The target is the toxin RelE, from bacteria.

Target sequence: MRHCRMIKFMKTKPITVVETSVFTRRADKILGEEGRKAVIDFLANNPLAGDEIPETGGVRKVRISARGKGKSGGARVIYYYLDDDMPLFALLIYGKDEQDDMTAEQKKIVSKLAASIKGSHRRRKVK

Starting nanobody, numbered sequentially along the chain, as is the target: DVQLQASGGGSVQAGGSLRLSCVASQNLPSNVVHGWYRQVPGSQRERVALISERFIAFAGSVEGRFTISRDNAKNSIYLQMNNLKPEDSAVYYCRAGRSDDYWGQGTQVTVSS

Every structure and outcome below is computed, not measured: binding is judged from predicted models of the complex and the scores of their interfaces.

## Leucine in place of Ser52

Ser52 sits in CDR2, the binder's second antigen-binding loop. The starting complex is not modelled with confidence, so no contact can be assigned to this serine. Leucine at 52, compared with the incumbent, is predicted to reduce affinity for the target. The new model is equally uncertain, so the contacts cannot say why. The starting design remains the incumbent.

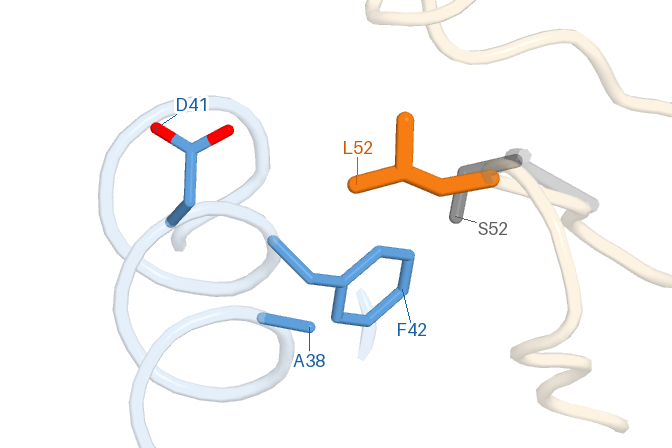
Leucine in place of Ser52, with target residues Ala38, Asp41 and Phe42; the old side chain is gray, the new one orange and the target's residues blue. Only one of the repeated predictions is pictured each time, with dashes for its possible hydrogen bonds; the text follows the consensus of the predictions, so the two can differ.

## Tryptophan in place of Phe58

Phe58 lies near the end of CDR2, and its contacts are also unresolved. In the Trp58 variant, the binder's predicted hold on the target is stronger. The model now shows a hydrogen bond between the backbones of Trp58 and the target's Arg63. A backbone bond does not depend directly on the side chain, so it does not explain the gain by itself; tryptophan's larger aromatic surface may contribute. Trp58 is carried forward.

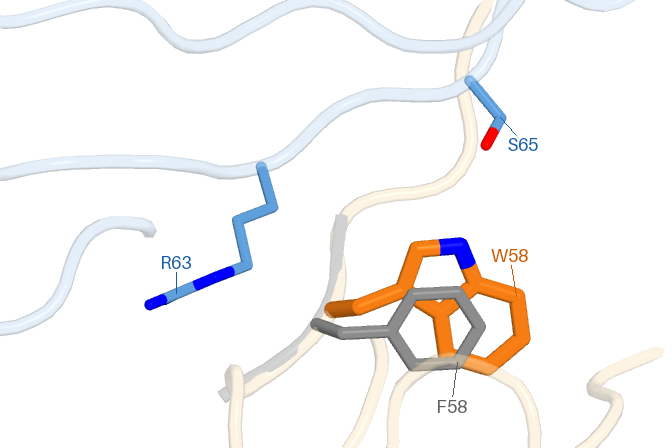
Tryptophan in place of Phe58, with target residues Arg63 and Ser65.

## Threonine in place of Val33

Val33, in CDR1, rests against the target's Phe42 and Asn46. Threonine at 33 in the binder: a replacement predicted to strengthen binding to the target. Thr33 stays against Asn46 and adds a hydrogen bond to it, while the contact with Phe42 goes. Elsewhere, the binder's Asp1 leaves Lys8 and its Gln3 leaves Met6. The likely reason is polarity: threonine is close to valine in size but has a hydroxyl that can pair with asparagine. Thr33 joins Trp58 in the incumbent.

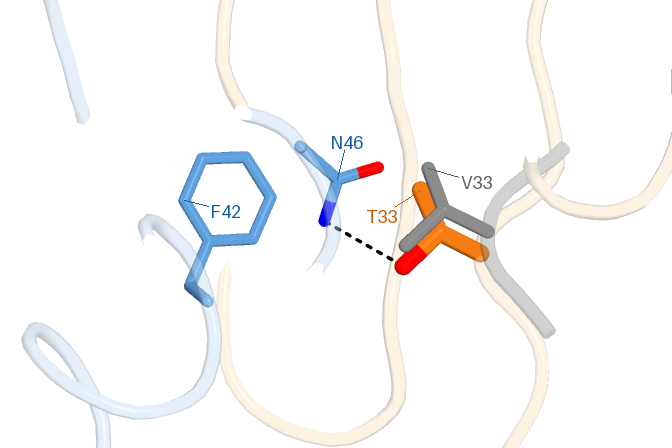
Threonine in place of Val33, with target residues Phe42 and Asn46.

## Glycine in place of Ser99

Ser99, in CDR3, only grazes the target's Met10. The Gly99 variant has been scored against the incumbent, and its predicted binding is judged equivalent. Glycine has the same marginal contact with Met10, which suggests that the serine side chain was contributing little. The incumbent keeps Ser99.

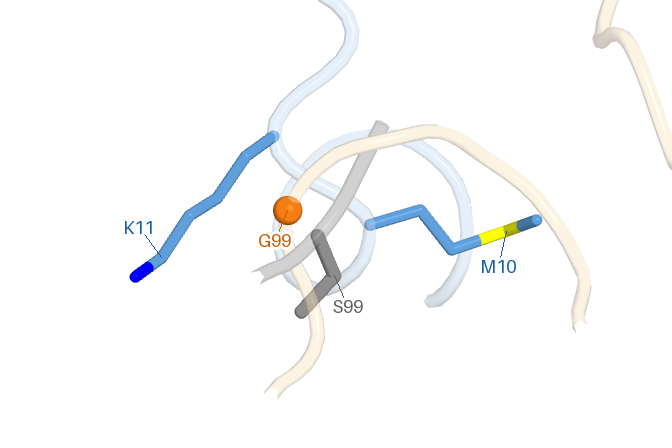
Glycine in place of Ser99, with target residues Met10 and Lys11.

## Aspartate in place of Ser52

In the incumbent's model, Ser52 touches the target's Phe42, and its backbone hydrogen-bonds to Arg67. The predicted affinity conferred by aspartate at 52 roughly equals that of the incumbent. The backbone bond to Arg67 survives, but the contact with Phe42 is lost. Serine is small, so its contact with Phe42 may have been worth little. Ser52 stays.

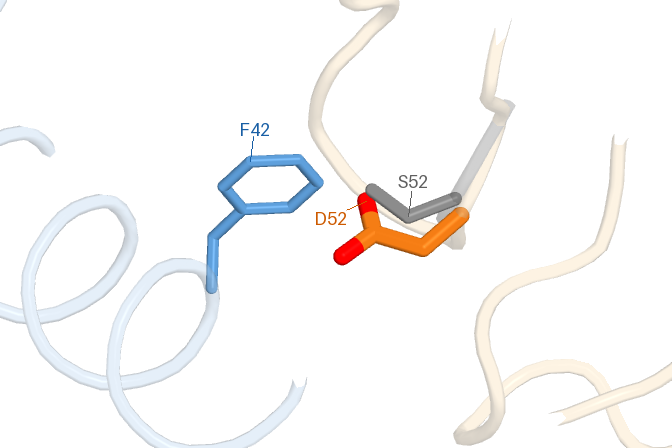
Aspartate in place of Ser52, with target residue Phe42.

## Lysine in place of Arg98

Arg98, in CDR3, leans on the target's Asn45. With Lys98 installed, the design is expected to prove an equivalent binder. Lysine comes only marginally near Phe9, while the binder's Leu50 gains a contact with Asn46. Both side chains are long and positively charged, which may be why the exchange matters so little. The incumbent is unchanged.

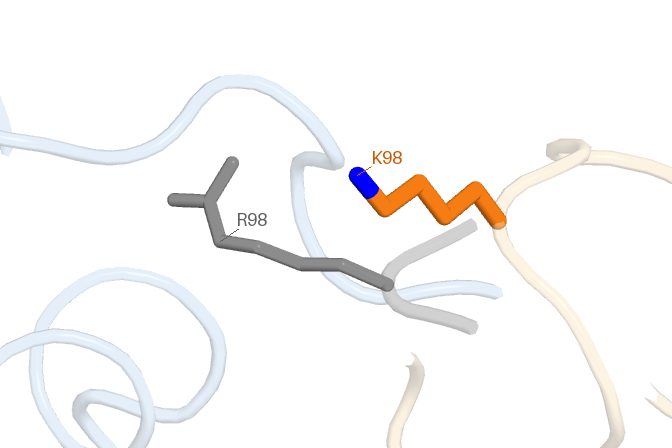
Lysine in place of Arg98, with the old binder laid onto the new pose and no target residue close enough to be drawn.

## Tyrosine, proline and arginine in place of Arg54, Phe55 and Ser99

Two of these replacements fall in CDR2 and one in CDR3. Arg54 lies against the target's Ala38 and shares a backbone-to-backbone hydrogen bond with Arg67. Phe55 covers Ala38, Val39, Ile64 and Ala66, a largely greasy patch. Ser99 still only grazes Met10. The triple replacement, compared with the incumbent, is predicted to reduce affinity for the target sharply. The model no longer places any of the three residues reliably. Losing the large aromatic side chain at 55 may be part of the cost, but the three changes cannot be separated. None is kept.

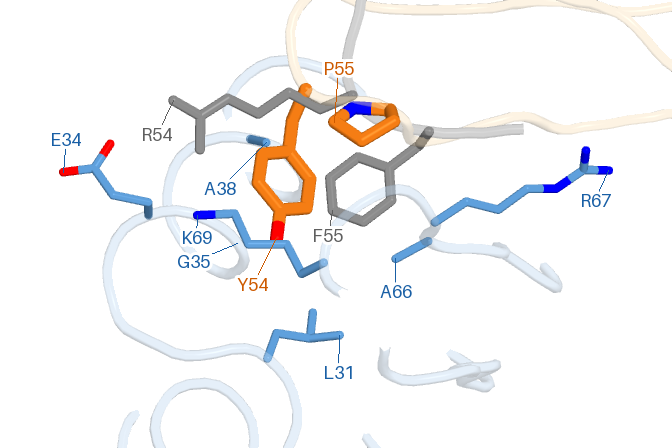
Tyrosine in place of Arg54 and proline in place of Phe55, with target residues including Glu34, Ala38, Ala66 and Arg67.

## Threonine in place of Leu50

Leu50, at the start of CDR2, sits against the target's Ala49. In the Thr50 variant, the binder's predicted hold on the target is much weaker. Threonine makes no lasting contact, and the binder's Val32 comes away from Phe9. A new salt bridge between the binder's Glu63 and the target's Lys96 does not make up for this. Threonine is smaller and more polar than leucine, so it probably suits this spot less well. Leu50 stays.

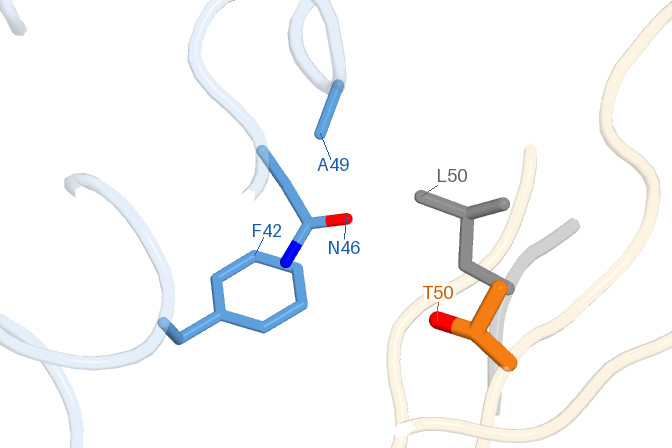
Threonine in place of Leu50, with target residues Phe42, Asn46 and Ala49.

## Leucine, serine and glutamine in place of Ile51, Phe55 and Ala57

All three positions are in CDR2. Ile51 rests on the target's Arg67, Phe55 covers Ala38, Val39, Ile64 and Ala66, and Ala57 touches Phe42. Leucine at 51, serine at 55 and glutamine at 57 in the binder: together they are predicted to weaken binding to the target greatly. No reliable placement remains for any of them. Serine is a small, polar substitute for an aromatic ring on a greasy patch, a plausible cost, though the other two changes may share the blame. The incumbent stands.

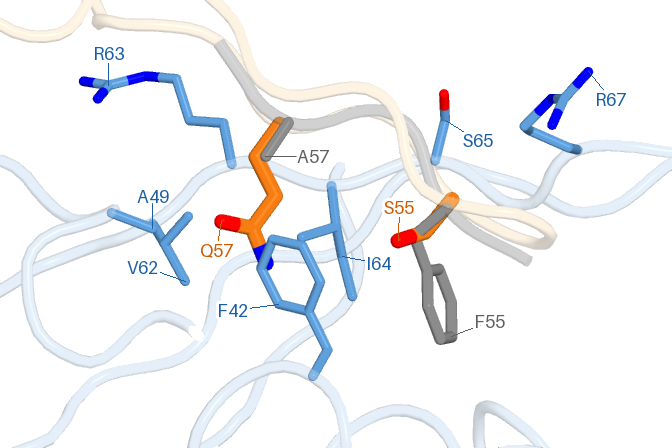
Serine in place of Phe55 and glutamine in place of Ala57, laid onto the earlier design's pose, with target residues including Phe42, Ile64 and Arg67.

## Tyrosine in place of Leu50

Leu50 is again the residue resting on the target's Ala49. The Tyr50 variant has been scored against the incumbent, and its predicted binding is judged equivalent. Tyrosine keeps Ala49 and also reaches Phe42 and Asn46. It is bulky enough to replace leucine's contact, but the wider reach brings no predicted gain, and the contacts do not show why. Leu50 is retained.

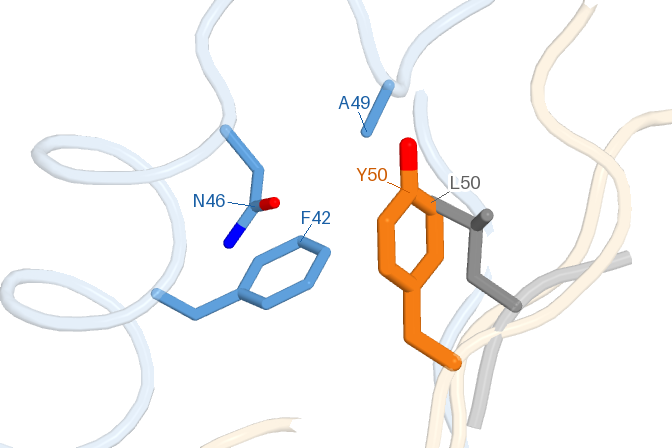
Tyrosine in place of Leu50, with target residues Phe42, Asn46 and Ala49.

## Aspartate in place of Ser99

Ser99 has only its slight contact with the target's Met10. The predicted affinity conferred by Asp99 is about equal to that of the incumbent. Aspartate brushes Thr12 instead. The binder's Pro29, Val32 and Ala96 all lose contact with Phe9, and the model does not explain why this costs so little. Position 99 itself seems too peripheral for the new charge to matter much. Ser99 stays.

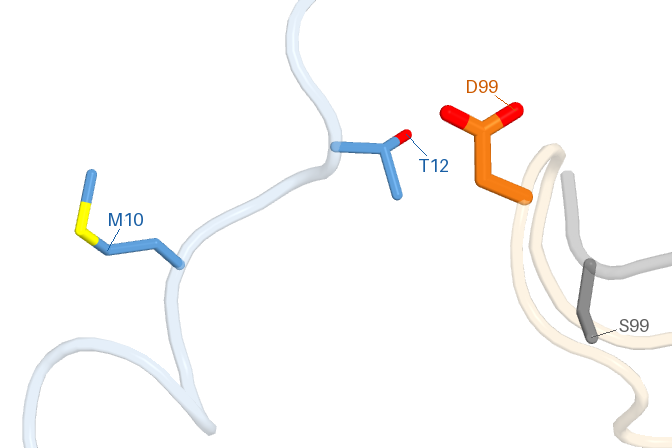
Aspartate in place of Ser99, with target residues Met10 and Thr12.

## Glutamate in place of Asp101

Asp101, in CDR3, has a faint contact with the target's Arg5. With Glu101 installed, the design is expected to prove an equivalent binder. The faint contact disappears, as does that of the binder's Val32 with Phe9. The negative charge is kept, and so little was touching here that there was probably little to lose. Asp101 remains.

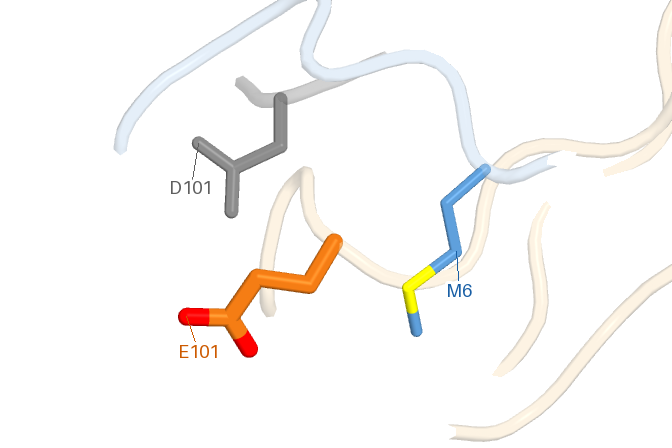
Glutamate in place of Asp101, with the old binder laid onto the new pose and target residue Met6.

## Lysine in place of Ser52

Ser52 still touches the target's Phe42, with its backbone hydrogen-bonded to Arg67. Lysine at 52, compared with the incumbent, is predicted to reduce affinity for the target severely. Lys52 does form a salt bridge with Asp41, and the binder's Leu50 gains Phe42. But the whole pose shifts: Pro29 and Val32 leave Phe9, and the binder's Arg47 loses its salt bridge with Asp51. One new charge pair probably does not repay those losses. Ser52 stays.

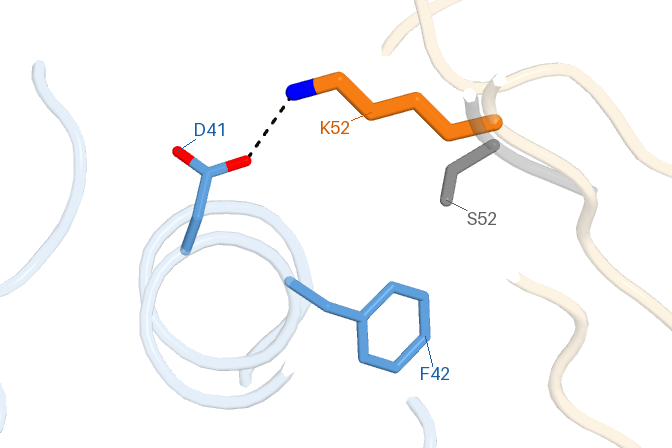
Lysine in place of Ser52, with target residues Asp41 and Phe42.

## Tyrosine in place of Trp58

Trp58 now covers the target's Arg63, Ile64 and Ser65, and keeps its backbone-to-backbone bond with Arg63. In the Tyr58 variant, the binder's predicted hold on the target is weaker. Tyrosine retains only a slight contact with Arg63, although the binder's Glu63 moves against that same arginine. Tyrosine is aromatic too, but smaller, and probably covers less of this strand. Trp58 stays.

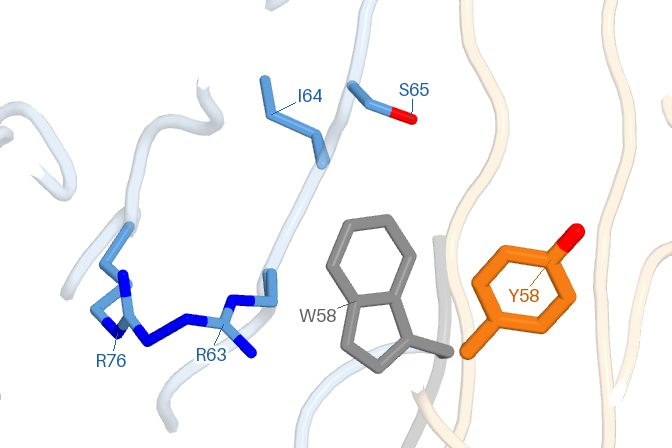
Tyrosine in place of Trp58, with target residues Arg63, Ile64, Ser65 and Arg76.

## Tyrosine, valine and lysine in place of Ser52, Phe55 and Ile56

All three lie in CDR2. Ser52 touches the target's Phe42 and hydrogen-bonds to Arg67 through its backbone. Phe55 covers Ala38, Val39, Ile64 and Ala66. Ile56 rests on Arg67 and pairs backbone-to-backbone with Ser65. Tyrosine at 52, valine at 55 and lysine at 56 in the binder: together they are predicted to strengthen binding to the target greatly. Tyr52 lies against Asp41, Phe42 and Asn45 and hydrogen-bonds to Asn45. Val55 keeps most of the greasy patch, exchanging Ala66 for Phe42, and Lys56 keeps its backbone pairing. Tyrosine's ring and hydroxyl plausibly suit Phe42 and Asn45, but no single change can be given the credit. All three are carried forward.

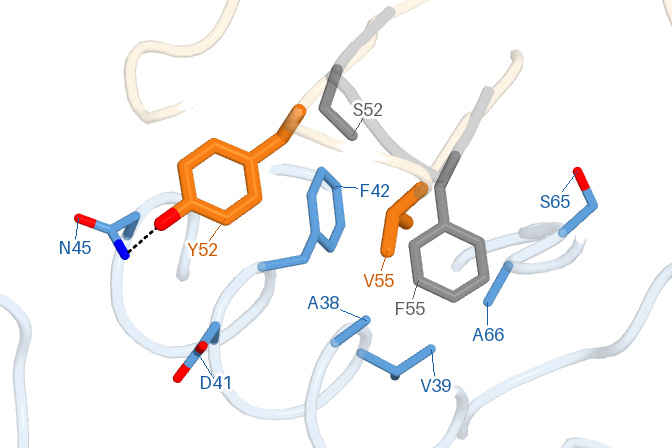
Tyrosine in place of Ser52 and valine in place of Phe55, with target residues including Ala38, Asp41, Phe42 and Asn45.

## Proline in place of Arg98

Arg98 now rests on the target's Thr12. The Pro98 variant has been scored against the incumbent, and its predicted binding is judged equivalent. Proline makes no lasting contact, the binder's Arg54 no longer lies against Glu34, and Ala96 leaves Phe9. Arginine's charge and length appear to earn little at this position. Arg98 stays.

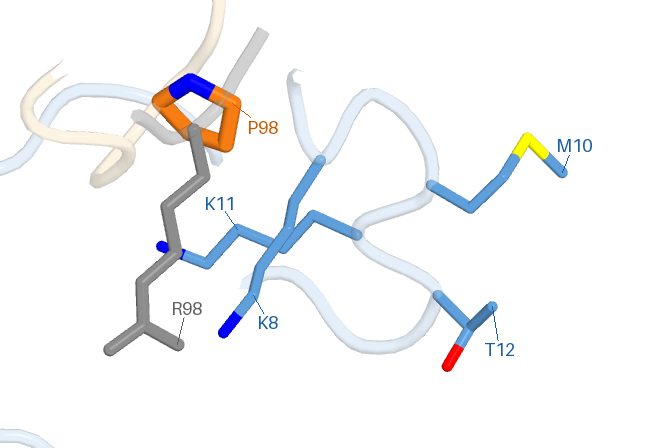
Proline in place of Arg98, with target residues Lys8, Met10, Lys11 and Thr12.

## Tyrosine in place of Trp58, on the new incumbent

Trp58 has the same contacts as before: Arg63, Ile64 and Ser65 under its side chain, and the backbone bond to Arg63. The predicted affinity conferred by Tyr58 trails far behind that of the incumbent. The backbone bond survives this time, but the side-chain coverage does not. The binder's Glu63 loses its salt bridge with Arg63, and Val2 and Ala96 leave Phe9. Tyrosine's smaller size is again the likely reason. Trp58 stays.

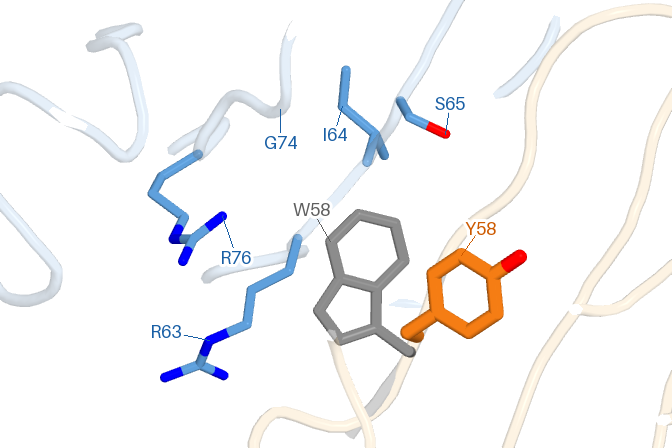
Tyrosine in place of Trp58 on the later design, with target residues Arg63, Ile64, Ser65, Gly74 and Arg76.

## The final design

The best design carries Thr33, Tyr52, Val55, Lys56 and Trp58. It is predicted to bind far better than the starting design, and its interface is modelled with confidence.

Final sequence: DVQLQASGGGSVQAGGSLRLSCVASQNLPSNVTHGWYRQVPGSQRERVALIYERVKAWAGSVEGRFTISRDNAKNSIYLQMNNLKPEDSAVYYCRAGRSDDYWGQGTQVTVSS

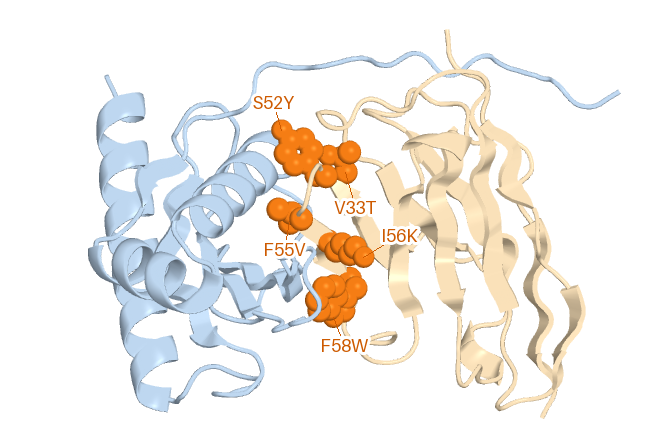
The whole final complex, with the target pale blue, the binder pale orange and the side chains that differ from the start shown as orange spheres.

## What this target wants from a binder

The predictions favor a binder whose CDR2 carries most of the interface. Position 58 gives the clearest lesson: it wants tryptophan, lying along the target's Arg63, Ile64 and Ser65, and tyrosine falls short in both backgrounds tried. Position 50 wants bulk against Ala49 and Phe42; leucine and tyrosine serve equally, while threonine is costly. Position 33 favors a small side chain that can hydrogen-bond to Asn46.

Position 52 appears to favor tyrosine beside Phe42 and Asn45, and position 55 a greasy side chain such as valine over Ala38, Val39 and Ile64. Both lessons are tentative, since those changes arrived together with lysine at 56. At 52, leucine and lysine are best avoided; lysine fails even with a salt bridge to Asp41. At 55, serine and proline appear only in combinations that are predicted to fail badly, so they are suspects rather than proven faults.

Positions 98, 99 and 101 in CDR3 tolerate most single changes tried and offer little predicted return. The final model also pairs the binder's Arg54 with Glu34, Glu63 with Arg63 and Arg76, and Asp100 with Arg5. These opposite charges look worth keeping, though no replacement tests any of them alone.